# Fitting a Nanobody to a Mixed Greasy and Charged Surface on a YlxR Domain-Containing Protein

The target is a YlxR domain-containing protein, and the binder is a nanobody, a single antibody domain that reaches its target mainly through three loops, CDR1 to CDR3. The target is small and crowded with charge: many lysines and arginines, a good number of glutamates and aspartates, and greasy side chains scattered between them. A binder here has to bury oil against oil while giving each charge a suitable partner. A greasy residue facing a charge, or two like charges facing each other, would be expected to cost binding.

Both the structures and the binding effects described here are computed, not measured. Whether any of these designs really binds is unknown.

Residues are numbered sequentially along each chain shown, not by an antibody scheme.

Target sequence: MNTIKKTPQRTCVICRTVGSKRGLLRVVRTPEGHVQVDPSGRLSGRGAYLCREGRCLNMALKDNKIEHILKVKISPEDRESLKTAIGEYIKEQAVV

Starting nanobody, the first baseline: QVQLVESGGGLVQTGDSLRLSCAASGRTEGIQYLGWFRQAPGKERELVAAITILTDRTYYADFAKGRFTISRDNAKNMLYLRMSSLKPEDTAVYYCAASLKNHKKFPPENFDYWGQGTQVTVSS

Backbone model:
Amino acid sequence: MNTIKKTPQRTCVICRTVGSKRGLLRVVRTPEGHVQVDPSGRLSGRGAYLCREGRCLNMALKDNKIEHILKVKISPEDRESLKTAIGEYIKEQAVV
Amino acid sequence: QVQLVESGGGLVQTGDSLRLSCAASGRTEGIQYLGWFRQAPGKERELVAAITILTDRTYYADFAKGRFTISRDNAKNMLYLRMSSLKPEDTAVYYCAASLKNHKKFPPENFDYWGQGTQVTVSS
Repeated sequence: MNTIKKTPQRTCVICRTVGSKRGLLRVVRTPEGHVQVDPSGRLSGRGAYLCREGRCLNMALKDNKIEHILKVKISPEDRESLKTAIGEYIKEQAVV
Repeated sequence: QVQLVESGGGLVQTGDSLRLSCAASGRTEGIQYLGWFRQAPGKERELVAAITILTDRTYYADFAKGRFTISRDNAKNMLYLRMSSLKPEDTAVYYCAASLKNHKKFPPENFDYWGQGTQVTVSS
């Protein structure tokens, strides 16, 4: 009886809170070098995880932390797409 | 590559309901938005509804509000459009579309992949 069952855990790169993979938002650098939100969690590439709370999401957009963690310069097109996705997510939380 | 195949179109009467389906296959993991568009003869292709993958937030054209419902089944890679209270002006070819980028607006040029369309004809 030595089997340990663990749900995969990830840490928010902004606040360092530990959560499940599904409880955090994944941002990925694909092998092609594009940066995007990964809703399914199944996109190939290097990932960074964020709390789904607006404070952490806003801080991630303001700083170059995601570029540092993913070791990539985010193109203007990918930056705008990322801002749009995160902005919609923050707006949805404000309704609650 | 993403492949989109619509089905469920047909000839119906005014006031009827119809459910359109769209099967997505291929490299679907990158999809950020899914949508339904329609095009009547001699008119430009127009948005009917869109849904975001991240939040399942839905968007509807004014003519669709209250009559049409967009939904999806992630496990089956299916997108649906339930249409009710159909009118002759809803007669069009209906297209499923997918976008790999998050956009603030949903014009046709913001969608990267398209199905071949399914005809919906609503008679008087």

## R27N + G30D

The first candidate changed two CDR1 residues, R27 to asparagine and G30 to aspartate. It was predicted to bind worse than the baseline, which stayed in place. Together the substitutions removed a positive charge and added a negative one. Neither the baseline nor the candidate had a reliably placed interface, so the contacts cannot explain the drop.

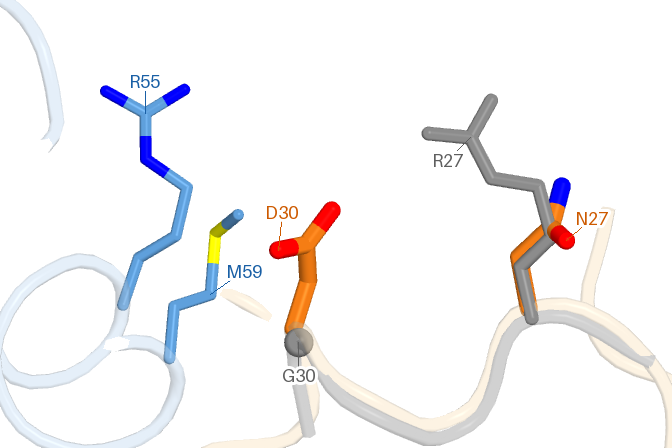
R27N and G30D, with the old side chains in gray, the new ones in orange and the target's R55 and M59 in blue. Throughout, dashed lines are the polar contacts of just the one model drawn; only those that persist from model to model count as bonds in the text.

## E29L

This candidate replaced the acidic E29 of CDR1 with greasy leucine. It ranked lower in the predictions, and the baseline was kept. With no dependable placement before or after, there was no contact to credit or blame. The swap traded a negative charge for an oily side chain, but what either one faced remained unclear.

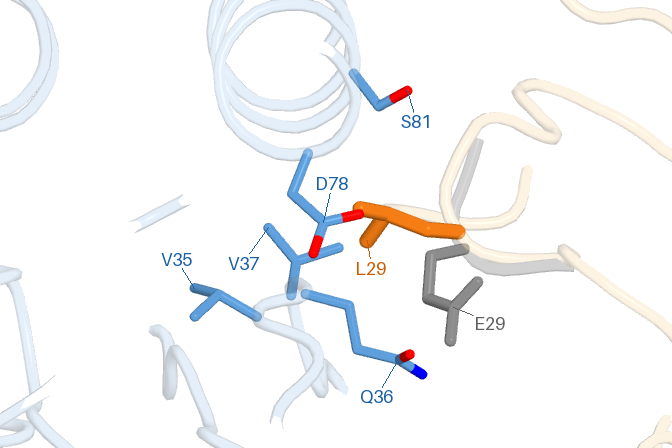
E29L, with the target's V35, Q36, V37, D78 and S81 nearby.

## E29L + K101R

Here the same CDR1 leucine was joined by K101R in CDR3, which exchanged one positive side chain for another. The pair was predicted to bind better and became the new baseline. The model now showed definite contacts: the binder's L29 lay against the target's R42 and L43, while R101 touched E77 and S81 and formed a salt bridge with D78. Since E29L alone had ranked lower, adding K101R made the difference in this setting, though K101R was not tried by itself. A likely reason is that arginine's broad, positive end group suits this acidic patch.

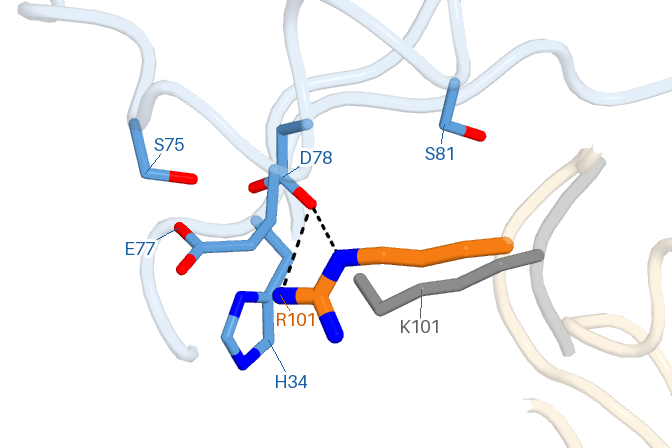
K101R beside the target's H34, S75, E77, D78 and S81.

## L54T

In CDR2, L54 became threonine, which is smaller and more polar. The predicted effect was strongly negative, and the baseline stayed. L54 had been nestled among the target's P39, A85 and Y89, a largely greasy surface; with threonine, the interface could no longer be placed with confidence. The loss of oily bulk probably explains the fall.

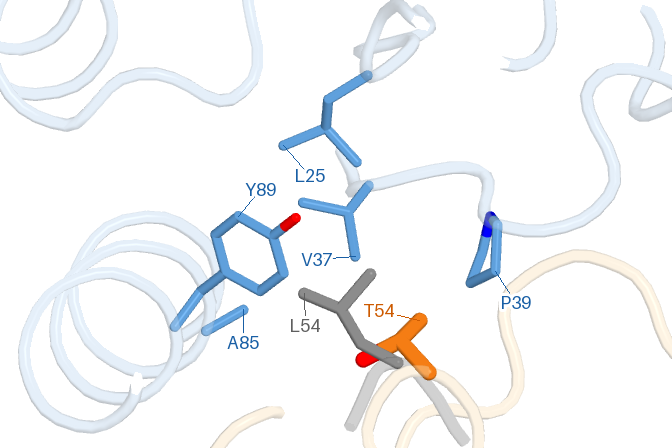
L54T laid onto the earlier pose, near the target's L25, V37, P39, A85 and Y89.

## D56G + Y59N

Two more CDR2 residues changed together: D56 to glycine and Y59 to asparagine. This candidate ranked higher in the predictions and became the baseline. D56 had no lasting contact with the target, and neither did G56. Y59 had only grazed the target's E88, and N59 lost even that. The contacts therefore do not explain the gain, and the two substitutions cannot be told apart.

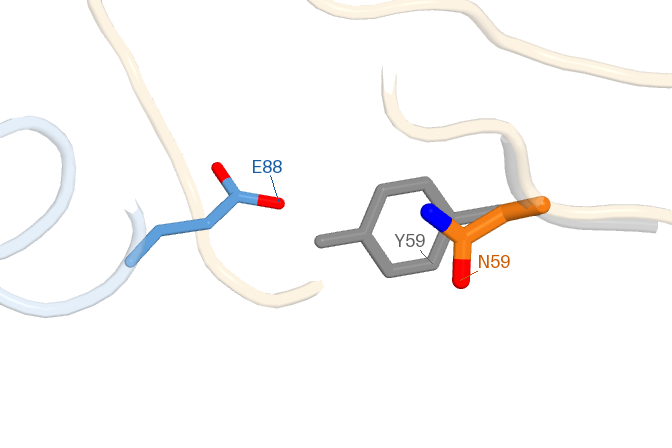
Y59N and the target's E88.

## T52K + R101K

This candidate put lysine at two positions, T52 in CDR2 and R101 in CDR3. It was predicted to bind far worse, so the baseline held. T52 had made only a slight contact with the target's E88, whereas R101 had touched E77 and S81 and paired with D78. No trustworthy placement remained afterward. Lysine keeps the positive charge of R101 but lacks arginine's broad end group, which may have mattered; T52K could also share the blame.

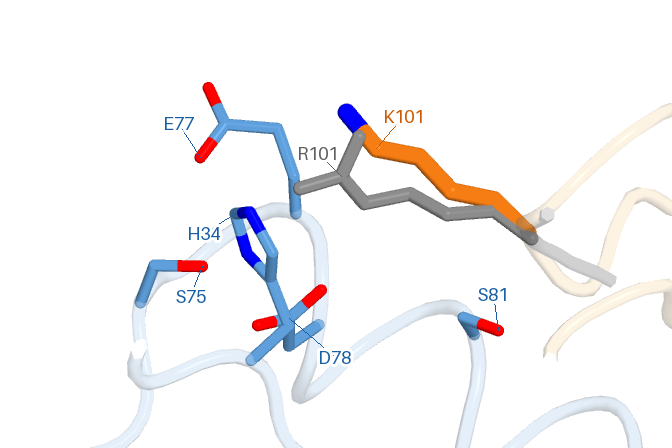
R101K laid onto the earlier pose, with the target's H34, S75, E77, D78 and S81.

## L29M + G30V

Two CDR1 neighbors were replaced, L29 by methionine and G30 by valine. The predicted effect was negative, and large; the baseline was unchanged. L29 had rested on the target's R42 and L43, and the backbone of G30 had hydrogen-bonded to Q36. Both contacts lost their definition in the new model. Methionine is still greasy, while valine adds a side chain where glycine has none, so crowding at position 30 is a plausible cause, but not an isolated one.

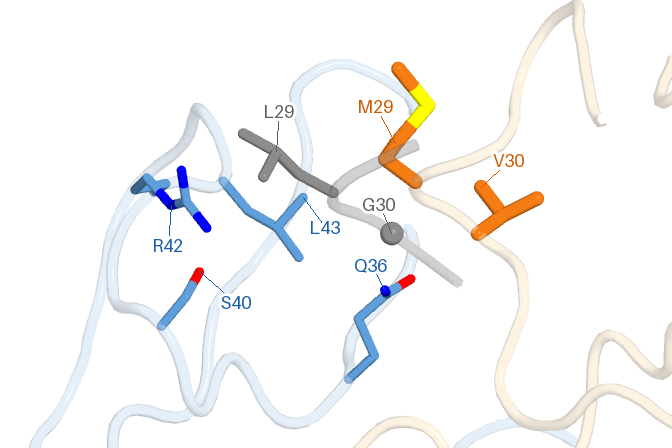
L29M and G30V facing the target's Q36, S40, R42 and L43.

## L29I + L54I

Leucine became isoleucine at position 29 in CDR1 and position 54 in CDR2. This candidate ranked far lower in the predictions and was not carried forward. The baseline leucines had covered two separate areas, R42 and L43 for L29, and P39, A85 and Y89 for L54. Neither isoleucine had a dependable placement. Isoleucine is as greasy as leucine but branches differently, so shape may have counted, at one position or both.

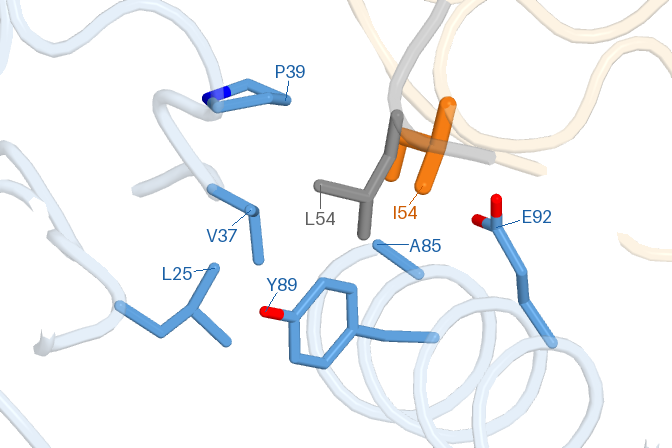
L54I near the target's L25, V37, P39, A85, Y89 and E92.

## R101S

Only CDR3 changed here, with R101 becoming serine. The candidate was predicted to bind far worse, and the baseline remained. Serine is short and uncharged, so it could not replace the salt bridge to the target's D78 or reach as arginine had toward E77 and S81. The modelled interface lost its definition. As a lone substitution, this ties the large predicted loss directly to position 101.

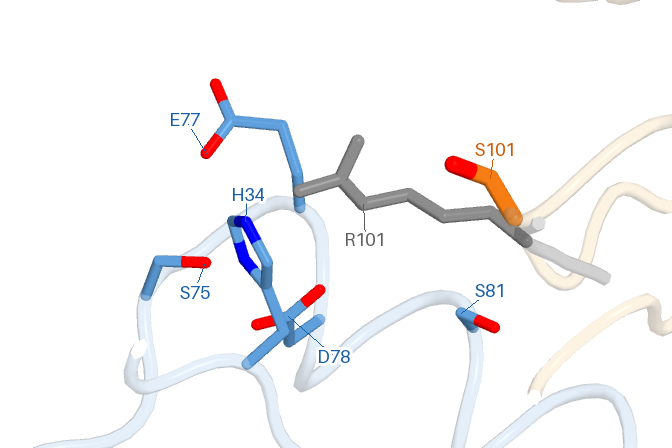
R101S laid onto the earlier pose, with the target's H34, S75, E77, D78 and S81.

## L29K

At position 29 in CDR1, leucine gave way to lysine. The candidate ranked lower in the predictions, and the baseline was retained. Lysine still touched the target's R42 and L43, as leucine had, but it brought a positive charge close to the positive R42. Repulsion between like charges is the likely reason for the loss.

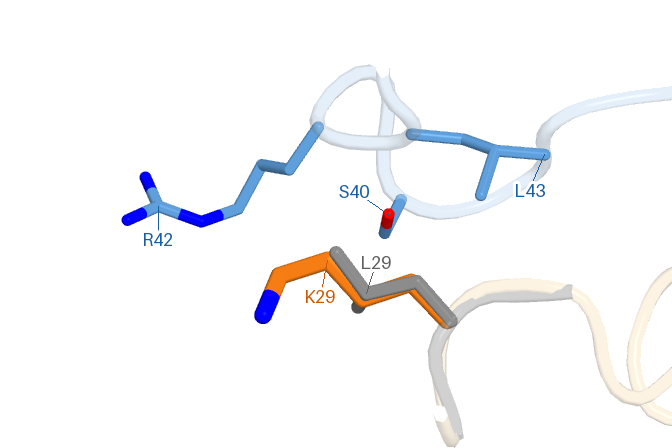
L29K beside the target's S40, R42 and L43.

## I53R + R101L

This candidate placed an arginine at I53 in CDR2 and a leucine at R101 in CDR3. It was predicted to bind far worse, leaving the baseline as it was. The nanobody also settled in a different pose. R53 formed a salt bridge with the target's E88 in place of I53's contact with P39, while L101 met L43 instead of the acidic patch around D78. The new salt bridge evidently did not make up for what was lost, perhaps chiefly R101's charge pairing.

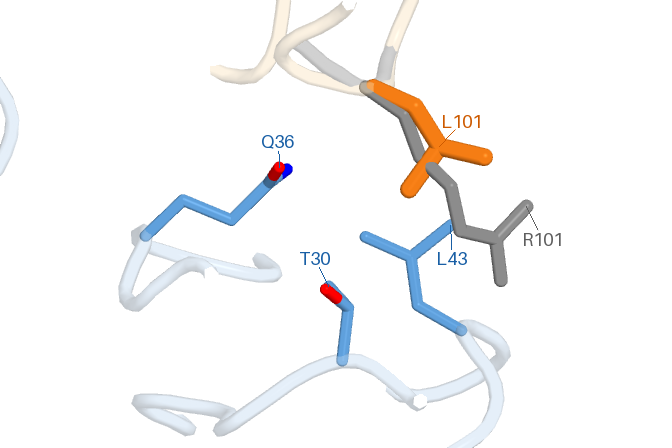
R101L in the new pose, with the target's T30, Q36 and L43.

## L54F + T55R

Two adjacent CDR2 residues grew larger: L54 became phenylalanine and T55 became arginine. The predicted effect was strongly negative, and the baseline stayed. L54 had sat against the target's P39, A85 and Y89, with T55 against Y89 and E92. Neither replacement was placed with confidence. Arginine's charge should suit E92, so added bulk is the more likely problem, though the pair does not show where.

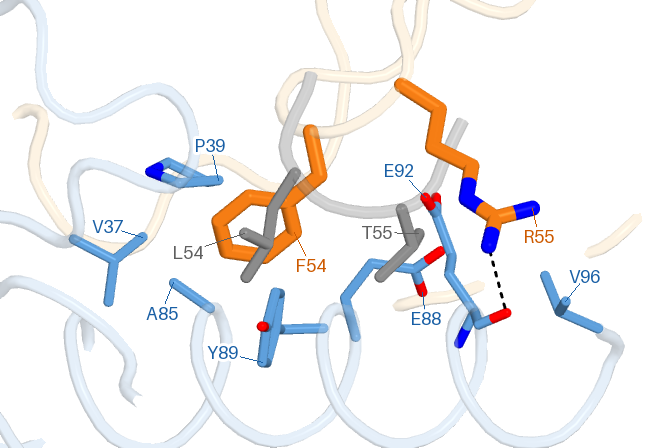
L54F and T55R near the target's V37, P39, A85, E88, Y89, E92 and V96.

## Y33Q

In CDR1, the aromatic Y33 became glutamine, which is smaller and polar. This candidate was predicted to bind far better and became the baseline. Position 33 had no lasting contact with the target before or after. The visible change was elsewhere: the binder's T55 now touched the target's E88 and hydrogen-bonded to it. An indirect effect through the binder is possible, but the contacts do not show how it would arise.

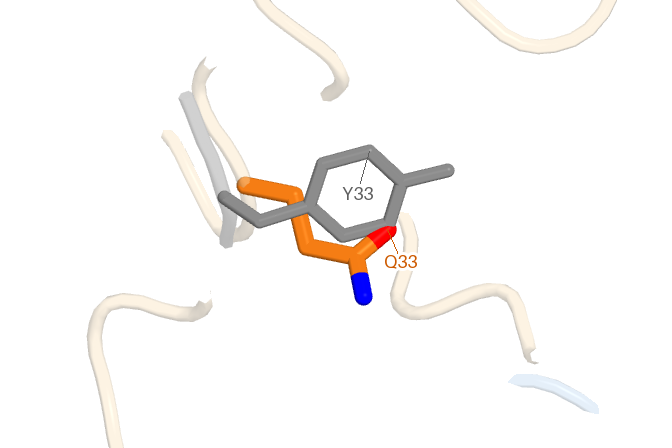
Y33Q, with no target residue close enough to be drawn.

## L54I + N102T

L54 became isoleucine again, now with N102T in CDR3. The pair ranked lower in the predictions, and the baseline was kept. I54 gave up the target's A85 and gained L25, still touching V37, P39 and Y89. T102 kept its backbone hydrogen bond to S81 and its contacts with T84 and A85, but no longer packed against S81. Nearby, I53 lost P39, T55 lost its hydrogen bond to E88, and R57 lost its packing there. These scattered losses fit the result without singling out either substitution.

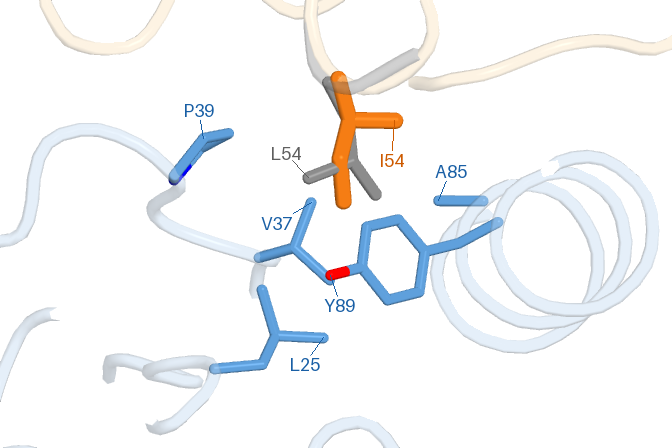
L54I among the target's L25, V37, P39, A85 and Y89.

## L100F + N102S

Two CDR3 residues changed, L100 to phenylalanine and N102 to serine. The prediction was essentially level with the baseline, which was not replaced. Position 100 brushed the target's Q36 either way. S102 kept the backbone hydrogen bond to S81 and the contacts with T84 and A85, losing only the packing on S81, while L54 lost V37. So little changed that a near tie is unsurprising.

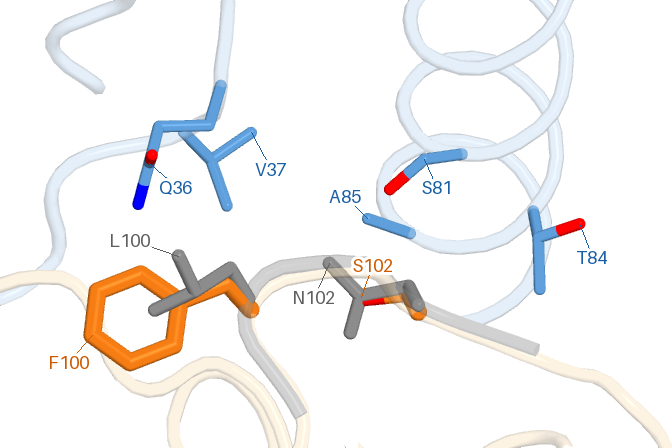
L100F and N102S near the target's Q36, V37, S81, T84 and A85.

## N102Y

Tyrosine, large and aromatic, replaced N102 in CDR3. The candidate was predicted to bind far worse, and the baseline stood. Y102 kept the backbone hydrogen bond to the target's S81 and even gained packing and a hydrogen bond at E88. However, T55 lost both its contacts with E88, and R57 lost its packing there. The bulky ring probably displaced these neighbors, costing more than it gained.

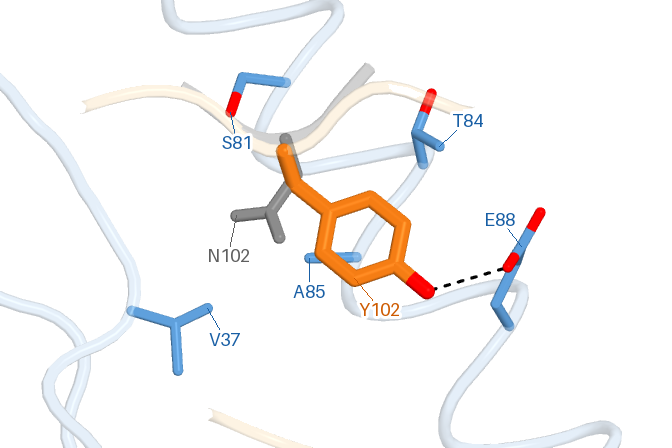
N102Y with the target's V37, S81, T84, A85 and E88.

## L29F + L54N

This candidate changed L29 in CDR1 to phenylalanine and L54 in CDR2 to asparagine. It ranked far lower in the predictions, and the baseline was unchanged. L29 had covered the target's R42 and L43, and L54 had covered V37, P39, A85 and Y89; neither replacement had a dependable placement. Polar asparagine is a poor match for L54's greasy surroundings, though L29F may have contributed.

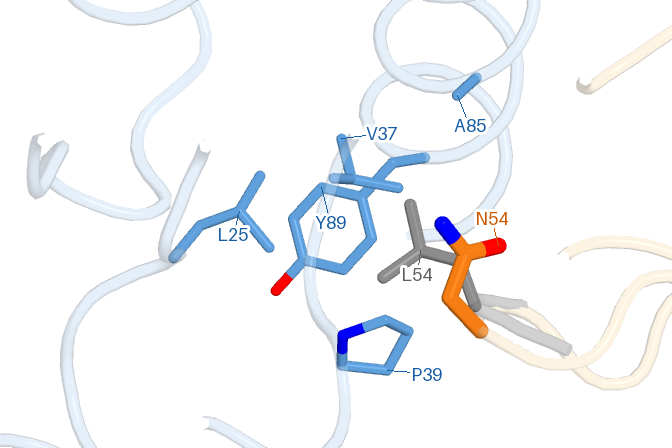
L54N laid onto the earlier pose, near the target's L25, V37, P39, A85 and Y89.

## Q32Y + L54I

Q32 in CDR1 became tyrosine, and L54 in CDR2 became isoleucine. The candidate was predicted to bind far worse and was set aside. Q32 had packed against the target's Q36, its side chain hydrogen-bonding to the backbone of V37, while L54 had filled its greasy site. Both contacts became uncertain. Tyrosine's bulk may not fit where glutamine did, but L54I clouds the verdict.

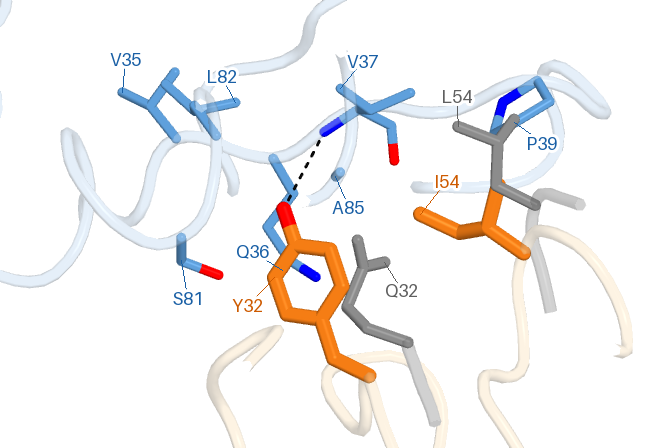
Q32Y and L54I near the target's V35, Q36, V37, P39, S81, L82 and A85.

## The best design

The best design overall was the Y33Q candidate, which carries E29L, K101R, D56G, Y59N and Y33Q. It was predicted to bind far better than the starting nanobody, with a confidently modelled interface.

Best nanobody: QVQLVESGGGLVQTGDSLRLSCAASGRTLGIQQLGWFRQAPGKERELVAAITILTGRTNYADFAKGRFTISRDNAKNMLYLRMSSLKPEDTAVYYCAASLRNHKKFPPENFDYWGQGTQVTVSS

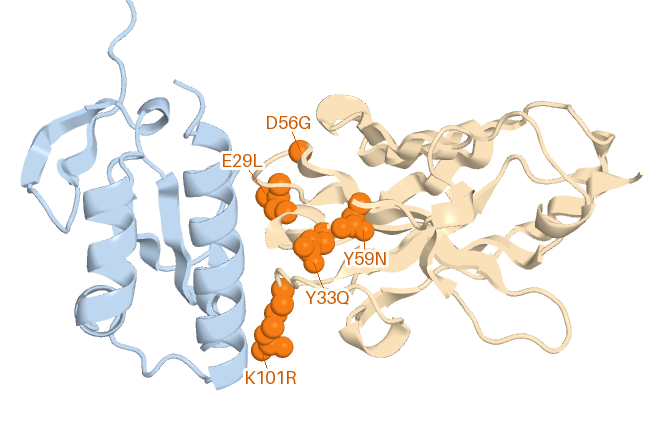
The whole final complex, with the target in pale blue, the binder in pale orange and the side chains that differ from the start as orange spheres.

## What this target wants from a binder

The predictions favor a greasy center flanked by well-matched charges. At the center, position 54 wants leucine against the target's V37, P39, A85 and Y89. Threonine alone was predicted to be far worse, and isoleucine, phenylalanine and asparagine all fell short in combinations. I53 adds greasy contact with P39.

Position 101 wants arginine, paired with the target's D78 and touching E77 and S81. Serine alone was strongly disfavored; lysine and leucine also did badly, though alongside other changes.

In CDR1, leucine at 29 suits the target's R42 and L43, while lysine there risks repulsion from R42. That leucine did not help on its own in the starting design. G30 and Q32 offer hydrogen bonds to Q36 and the backbone of V37, and the predictions give no support for larger side chains there, although each was tested only with a partner.

Near the target's E88 and E92, T55 and R57 supply polar and charged contacts worth protecting. Position 102 favors a modest side chain: serine was tolerated alongside L100F, whereas tyrosine was strongly disfavored despite gaining contacts of its own.

Finally, Y33Q brought a large predicted gain without touching the target, so positions outside the contact surface deserve testing too. What to avoid is clearer: polar replacements at 54, loss of arginine at 101, positive charge beside R42, and bulk that crowds the neighbors around E88.